How does a nanobody get a grip on a surface made of helices and strands, where glutamines, serines and a glutamate lie among nonpolar side chains? Covering the nonpolar parts is favorable, but any polar group buried along the way needs a partner to replace the water it loses. That is the problem at this site on a bacterial CMP/dCMP-type deaminase domain-containing protein.

The target sequence: MYLTDSFFMQAAYKQAICAYNQNEVPVGAVIIAPDGAIVAQAYNMVEQTNNPFAHAEMLAIEAAASSIGDWRLQGYSIYVTLEPCALCMQAIIRSRISTLVFATRSLQEGFSLDRYTTFQLYQIPITIREGCGQRQAAELLRKFFRKKRRDGGKQEDIR

The starting nanobody (VHH), 126 residues long: QVQLVESGGGLVQAGDSLRLSCAASGRTSDFGTMAWFRQAPGKEREFVAAIFTFSGKTYYADSVRGRFTISKDNAKNTVNLRMNSLKSEDTAIYYCAASLAAAVSLPNLPKYYEYWGQGTQVTVSS

A model of the two together, with the target as the first chain:
Amino acid sequence: MYLTDSFFMQAAYKQAICAYNQNEVPVGAVIIAPDGAIVAQAYNMVEQTNNPFAHAEMLAIEAAASSIGDWRLQGYSIYVTLEPCALCMQAIIRSRISTLVFATRSLQEGFSLDRYTTFQLYQIPITIREGCGQRQAAELLRKFFRKKRRDGGKQEDIR
Amino acid sequence: QVQLVESGGGLVQAGDSLRLSCAASGRTSDFGTMAWFRQAPGKEREFVAAIFTFSGKTYYADSVRGRFTISKDNAKNTVNLRMNSLKSEDTAIYYCAASLAAAVSLPNLPKYYEYWGQGTQVTVSS
């Protein structure tokens, strides 16, 4: 019996909180085996590692592949608190992940099917669901960027 | 709040074995990675070993590979470090660390670990 999307997205959200506490863009991801087991979890570490590719999705895929000893993740699901960017979406497709669930859209960097015709052209067989945990994921992102504005520049403006 | 508490340190002779344990206290979360670091006097903290809790995959510093074994006891929610063939250069304070993430490509980086114990002293006399 599989756990609901809500349970898995909450696990991803806990990772996003870790990113927030490390002053990273608060994105979390988990990878779920076909039997419902969590096999990887990660959060955004771009600033910590000085690596622009150290997104939650990228780290989670690497960890899952390492855990099972296979780069092919057919039948696996990834839960992410923020719509993957184009780079991470290609990594998800390349790893053969069967299901993507994301909580909230990324209006500036999201892969969005309307903006990336590659998925439409190749008829890539991935199930995509969105919206589970949207409210808390969006609020965490808004809180992070509000904090960044205060710390980085808005404090001077408020004076 | 999660606390990590190490135990099992002490004074031993070169060639002896010792077993360190790390227990989480308070409300625990599912950690993705647990690790041991050590710090000798006058030196920087260095990586010893890590375990990826979902798969059991382990990583070791070159200086301890083949002599030390990291393991996790899920029933007791502890991580253990079995140290065999101890040398004087193994003398250090040993720290337990945990991360909620499983970033397997960088288990040797202290910055990836959100939780740290207070440390336990291991002294190896020759």

Numbering is sequential along each chain and follows no antibody scheme. Every structure and every effect on binding here is computed, and none is measured. Each trial changes the best design so far, which I call the parent.

Trial 1: Y59->F in CDR2 yields a binder predicted to grip the target less firmly than the starting design. The change removes a hydroxyl, but neither design can be placed reliably on the target, so there are no contacts to explain the result. Y59 stays.

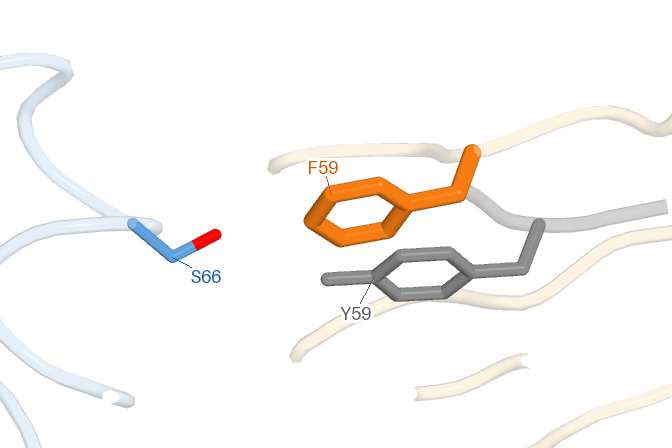
Y59->F near target S66, with the old side chain gray, the new one orange and target residues blue, as in all the close-ups. The close-ups each come from a single predicted structure, whose polar contacts are dashed; a bond that most other predictions lack is treated as absent in the text.

Trial 2: the L100->P + Y112->F variant shows improved predicted binding and becomes the parent. With these two CDR3 changes, a definite binding mode appears. P100 hydrogen bonds through its backbone to target Q15 and Q41 and rests against C18 and Y43, while the binder's F112 lies on target M45. Proline may stiffen the loop in a useful shape, and phenylalanine suits a methionine neighbor, but neither change is tested alone.

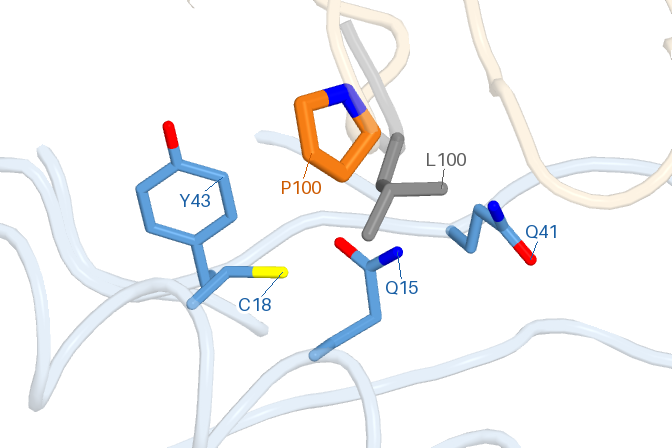
L100->P with target Q15, C18, Q41 and Y43.

Trial 3: the predicted affinity with F31->G in CDR1 trails the parent's. F31 only grazes target Q41, yet with glycine the binder's placement becomes uncertain. Perhaps the ring supports the loop, or glycine makes it too flexible.

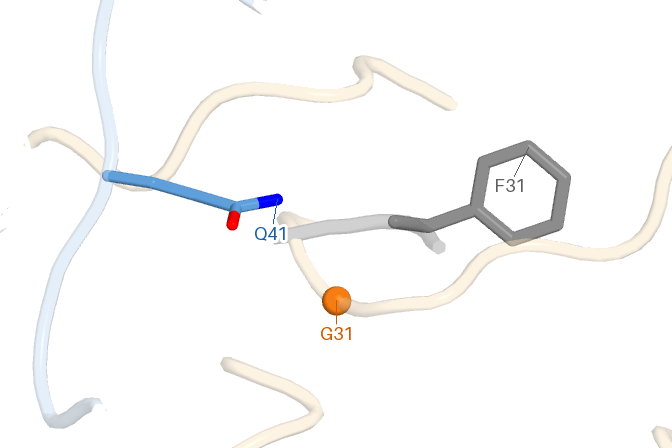
F31->G with target Q41.

Trial 4: Y59->F, now on the current parent, gives a far weaker predicted grip. Here Y59 hydrogen bonds to target S66, on a helix. Phenylalanine cannot make that bond, and the variant has no dependable binding mode, which suggests that the hydroxyl helps position CDR2.

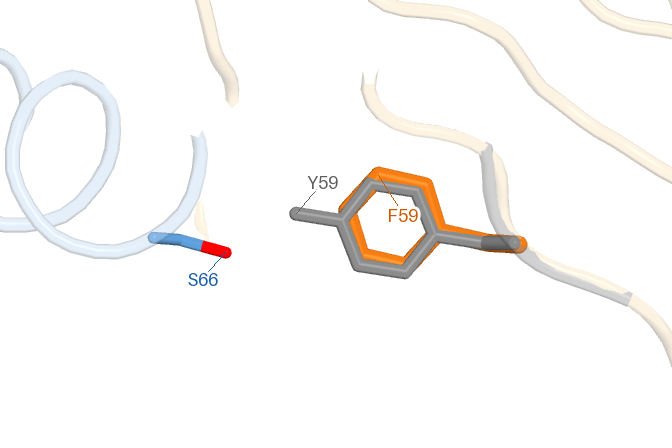
Y59->F with target S66, the variant laid onto the parent's pose.

Trial 5: the V104->A variant shows greatly improved predicted binding and is carried forward. In CDR3, V104 contacts target E62 and A63, whereas alanine touches only E62. The binder gains hydrogen bonds from S105 to target E62 and from the D30 backbone to target Q41, although S55 loses its packing against target S67. A smaller side chain plausibly lets the loop settle better against the helix.

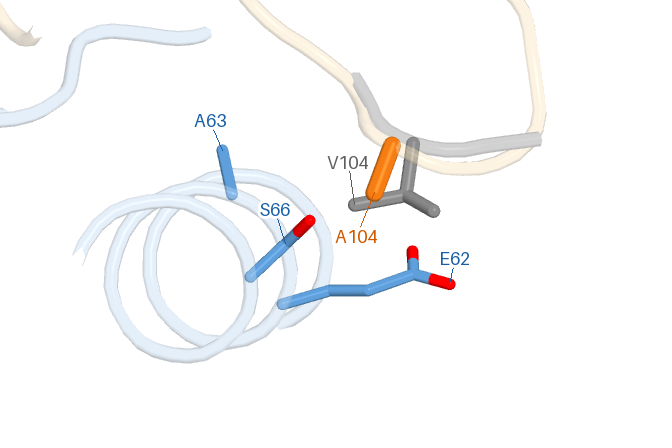
V104->A with target E62, A63 and S66.

Trial 6: the computed affinity with G32->A in CDR1 about equals the parent's, so G32 stays. The methyl turns a glancing contact with target Q41 into real packing. The binder's A103 also reaches target L59, and its K111 makes a backbone hydrogen bond to target Q48. These extra contacts bring no clear benefit.

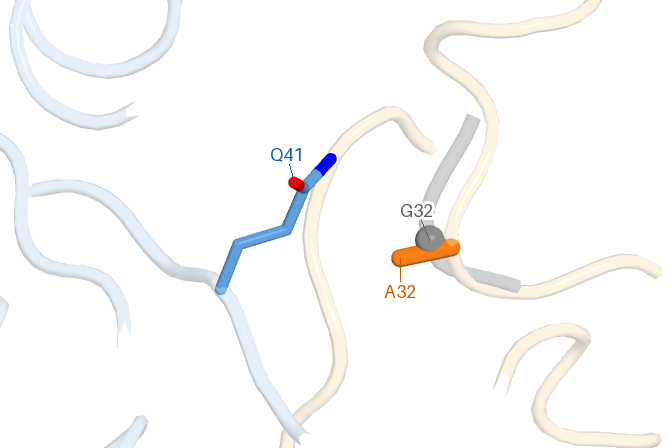
G32->A with target Q41.

Trial 7: S55->T in CDR2 yields a binder expected to hold on about as firmly as the parent. Threonine keeps serine's hydrogen bond to target S67 and adds packing against V39 and S67. The shared hydroxyl seems to be the useful part, and S55 is retained.

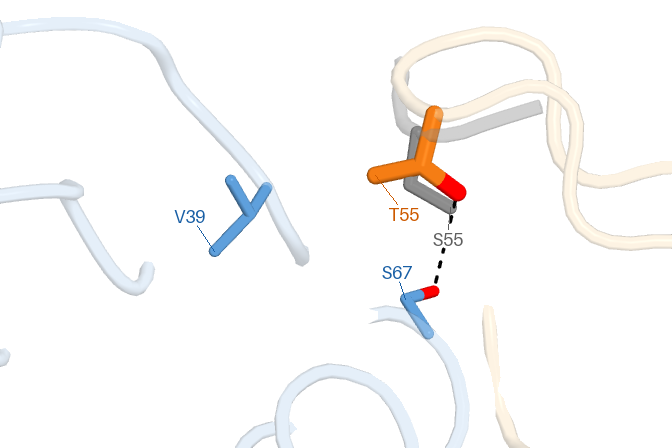
S55->T with target V39 and S67.

Trial 8: the S99->N variant shows better modelled binding and becomes the parent. S99, in CDR3, has no lasting contact with the target. Asparagine both hydrogen bonds to target Y43 and lies against it, so the longer polar side chain probably bridges a gap that serine cannot.

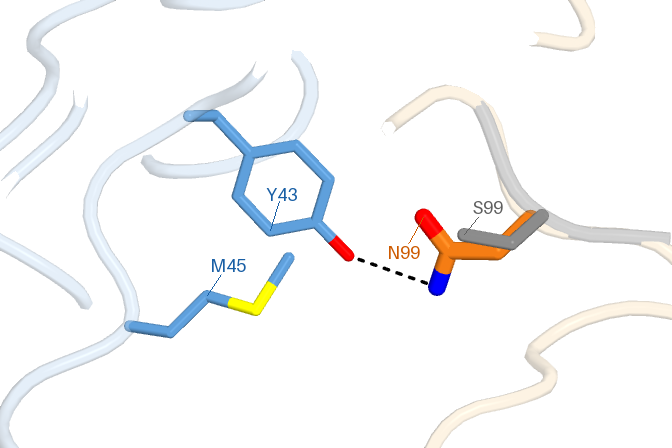
S99->N with target Y43 and M45.

Trial 9: the predicted affinity with Y59->N falls below the parent's. The hydrogen bond to target S66 disappears, and the binder's F52 no longer sits on target A63. Asparagine can form hydrogen bonds, but here it is presumably too short to reach.

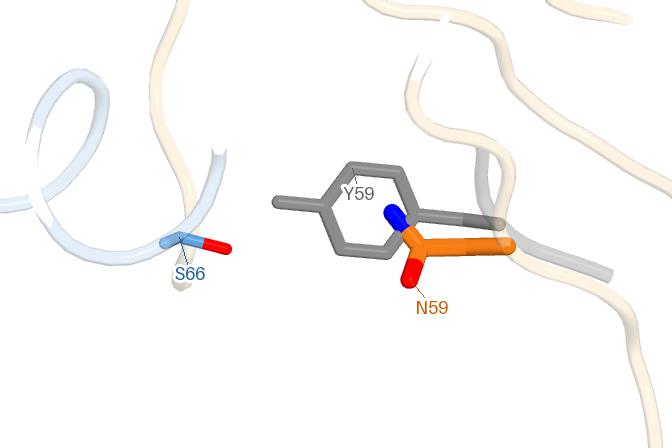
Y59->N with target S66.

Trial 10: A102->L in CDR3 yields a binder predicted to grip far less firmly. A102 makes a backbone-to-backbone hydrogen bond with Q41 on a target strand, while the leucine variant cannot be placed with confidence. Such a bond holds the two main chains close together, likely leaving too little room for a bulky side chain.

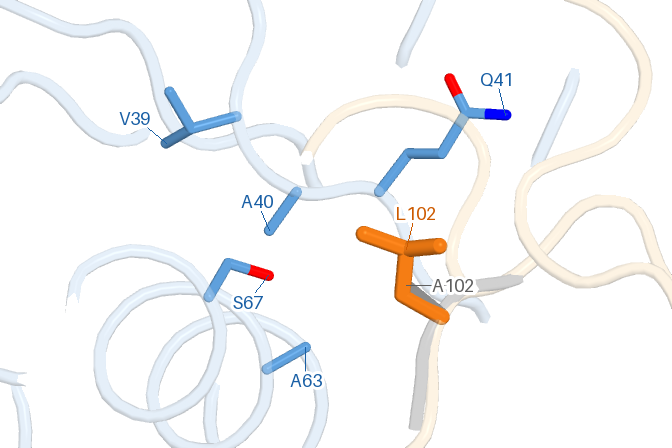
A102->L with target V39, A40, Q41, A63 and S67.

Trial 11: the S55->I variant shows reduced predicted binding. Isoleucine contacts target V39 and S67, as threonine does, but gives up the hydrogen bond to S67. Since threonine is also branched and is tolerated, the missing hydroxyl is the likelier cause, though the added bulk may contribute.

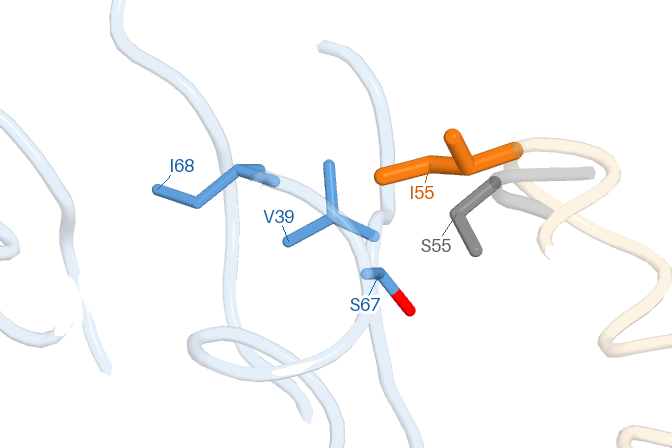
S55->I with target V39, S67 and I68.

Trial 12: the modelled affinity with A104->T trails the parent's. Alanine touches only target E62, whereas threonine contacts both E62 and A63, as valine did earlier. Threonine and valine differ in polarity but share a branched shape, which points to size as the trouble.

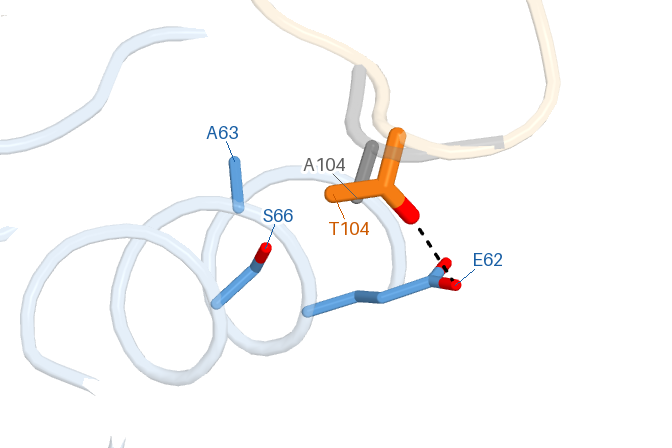
A104->T with target E62, A63 and S66.

Trial 13: G32->W gives a much looser predicted grip than the parent's. Where glycine just brushes target Q41, tryptophan spreads over I38, V39, A40 and Q41 and hydrogen bonds to Q41. The binder's A103 and L106 also gain contact with target L59, and its K111 makes a backbone hydrogen bond to target Q48. In CDR2, however, F54 loses its packing on target Q41, and K57 comes away from target S67. The large ring may be displacing CDR2, at a cost that the new contacts do not repay.

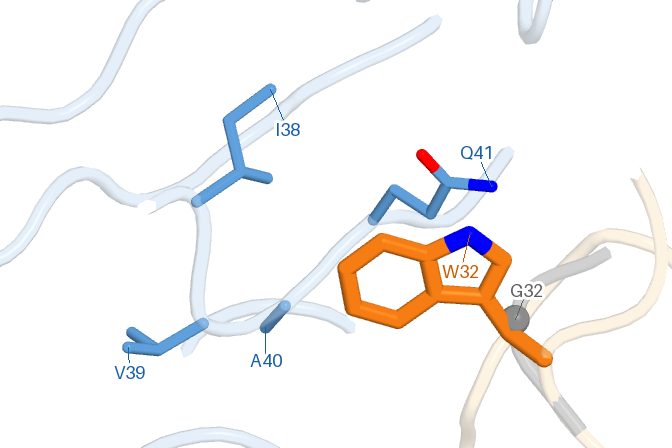
G32->W with target I38, V39, A40 and Q41.

Trial 14: the P107->L variant shows improved computed binding and is the new parent. Neither residue at this CDR3 position makes a consistent contact with the target, so the contacts do not explain the gain. An effect on loop shape is possible.

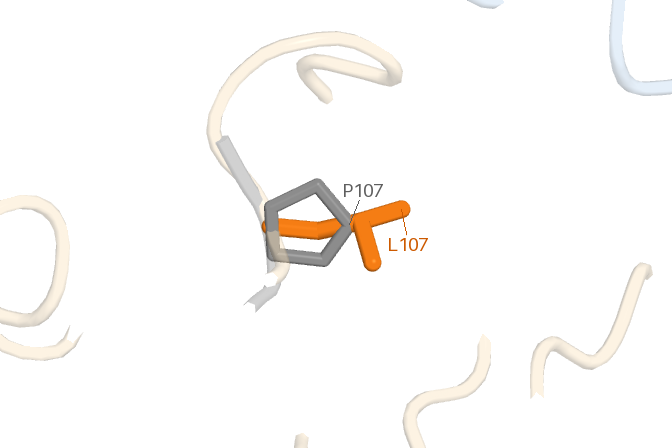
P107->L, with no target residue close enough to be drawn.

Trial 15: the expected affinity with Y59->L is lower than the parent's. Leucine loses the hydrogen bond to target S66 and finds no stable contact in its place. Aromatic, polar and aliphatic replacements have now all fared worse, suggesting that this position needs both tyrosine's reach and its hydroxyl.

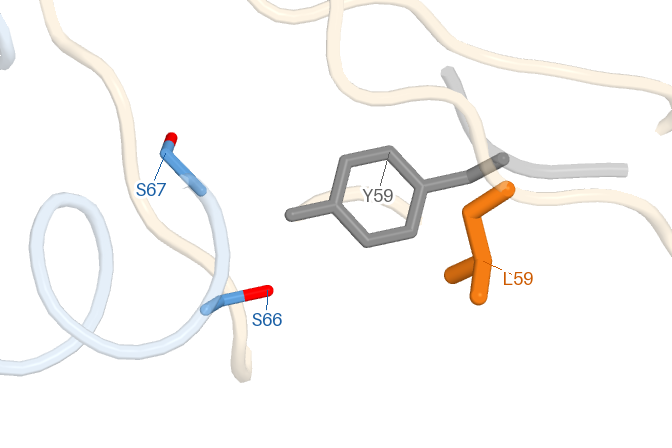
Y59->L with target S66 and S67.

Trial 16: F52->L in CDR2 yields a binder predicted to hold the target less firmly. The phenyl ring rests on target A63, whereas leucine only skims A63 and S67, and the binder's A104 loses contact with target E62. An alanine on a helix leaves a shallow patch that a broad ring probably covers better.

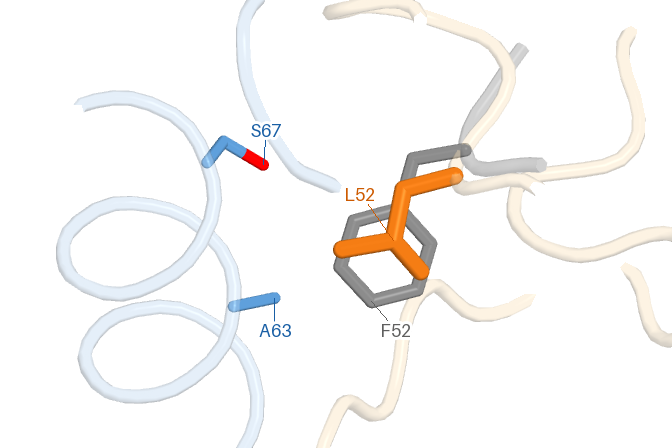
F52->L with target A63 and S67.

Trial 17: the N99->S + A104->V variant shows reduced predicted binding. Both changes restore starting residues. Serine gives up the hydrogen bond and packing with target Y43, while valine still contacts target E62. The binder's D30 gains a salt bridge with target K14 and a backbone hydrogen bond to Q41, and its A103 meets target L59, but these do not make up the difference. The loss agrees with trials 5 and 8, though it cannot be divided between the two changes.

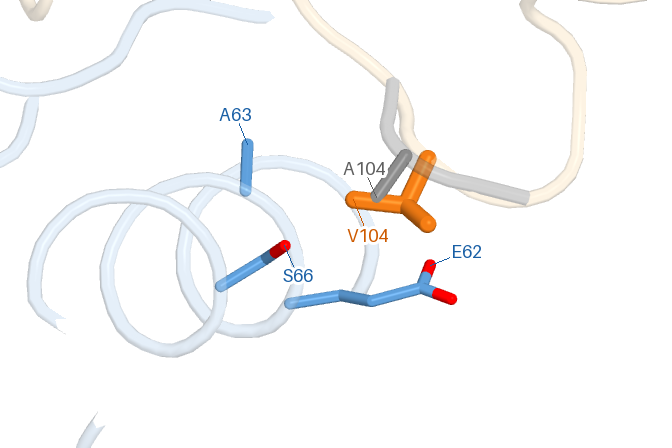
A104->V with target E62, A63 and S66.

Trial 18: the predicted affinity with F54->M + A101->I falls far short of the parent's. In the parent, F54 in CDR2 covers target I38, V39 and Q41, and A101 in CDR3 fits against target A42 and Y43. The variant has no reliable placement. Losing the ring, crowding the strand with isoleucine, or both could be responsible.

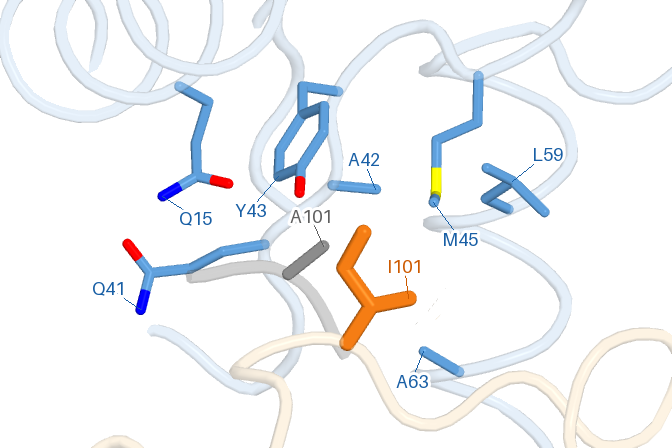
A101->I with nearby target residues, including Q41, A42 and Y43.

The best design is the one from trial 14, carrying S99->N + L100->P + V104->A + P107->L + Y112->F. It is predicted to bind far better than the start, and its interface is modelled with confidence.

Its sequence: QVQLVESGGGLVQAGDSLRLSCAASGRTSDFGTMAWFRQAPGKEREFVAAIFTFSGKTYYADSVRGRFTISKDNAKNTVNLRMNSLKSEDTAIYYCAANPAAAASLLNLPKFYEYWGQGTQVTVSS

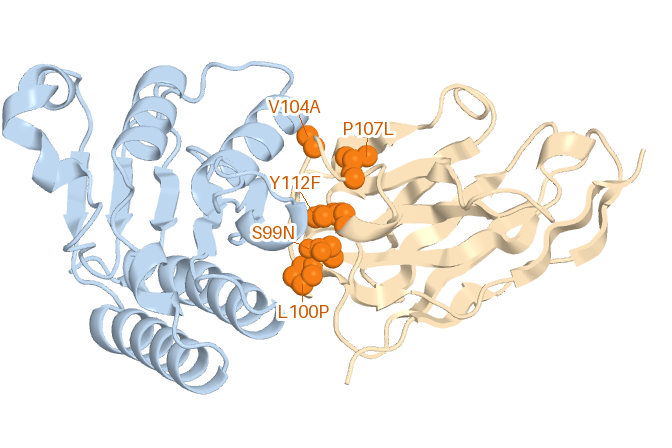
The whole final complex, with the target pale blue, the binder pale orange and the side chains that differ from the start as orange spheres.

For this target, the predictions favor a CDR3 that lies close along the strand from Q41 to Y43. On the binder, that means asparagine at 99 to reach target Y43, proline at 100, and small residues at 101 and 102, where the A102 backbone pairs with target Q41. Alanine at 104 and a hydroxyl at 105 suit the helix around target E62, and leucine is preferred to proline at 107 for reasons the contacts do not show. Further along, the binder's L106 meets target T49, F112 meets target M45, and E114 hydrogen bonds to target Q22 and Y43. The evidence for positions 100, 101 and 112 comes from paired changes, and that for 105, 106 and 114 from modelled contacts alone.

In CDR2, the predictions favor an aromatic ring at 52 over target A63, probably another at 54 over target I38, V39 and Q41, and hydroxyls facing the target's serines: tyrosine at 59 for S66, and serine or threonine at 55 for S67. They disfavor removing those hydroxyls, putting glycine at 31, or placing tryptophan at 32, leucine at 102 or a branched residue at 104. A close fit with well-placed hydrogen bonds appears to count for more here than added contact.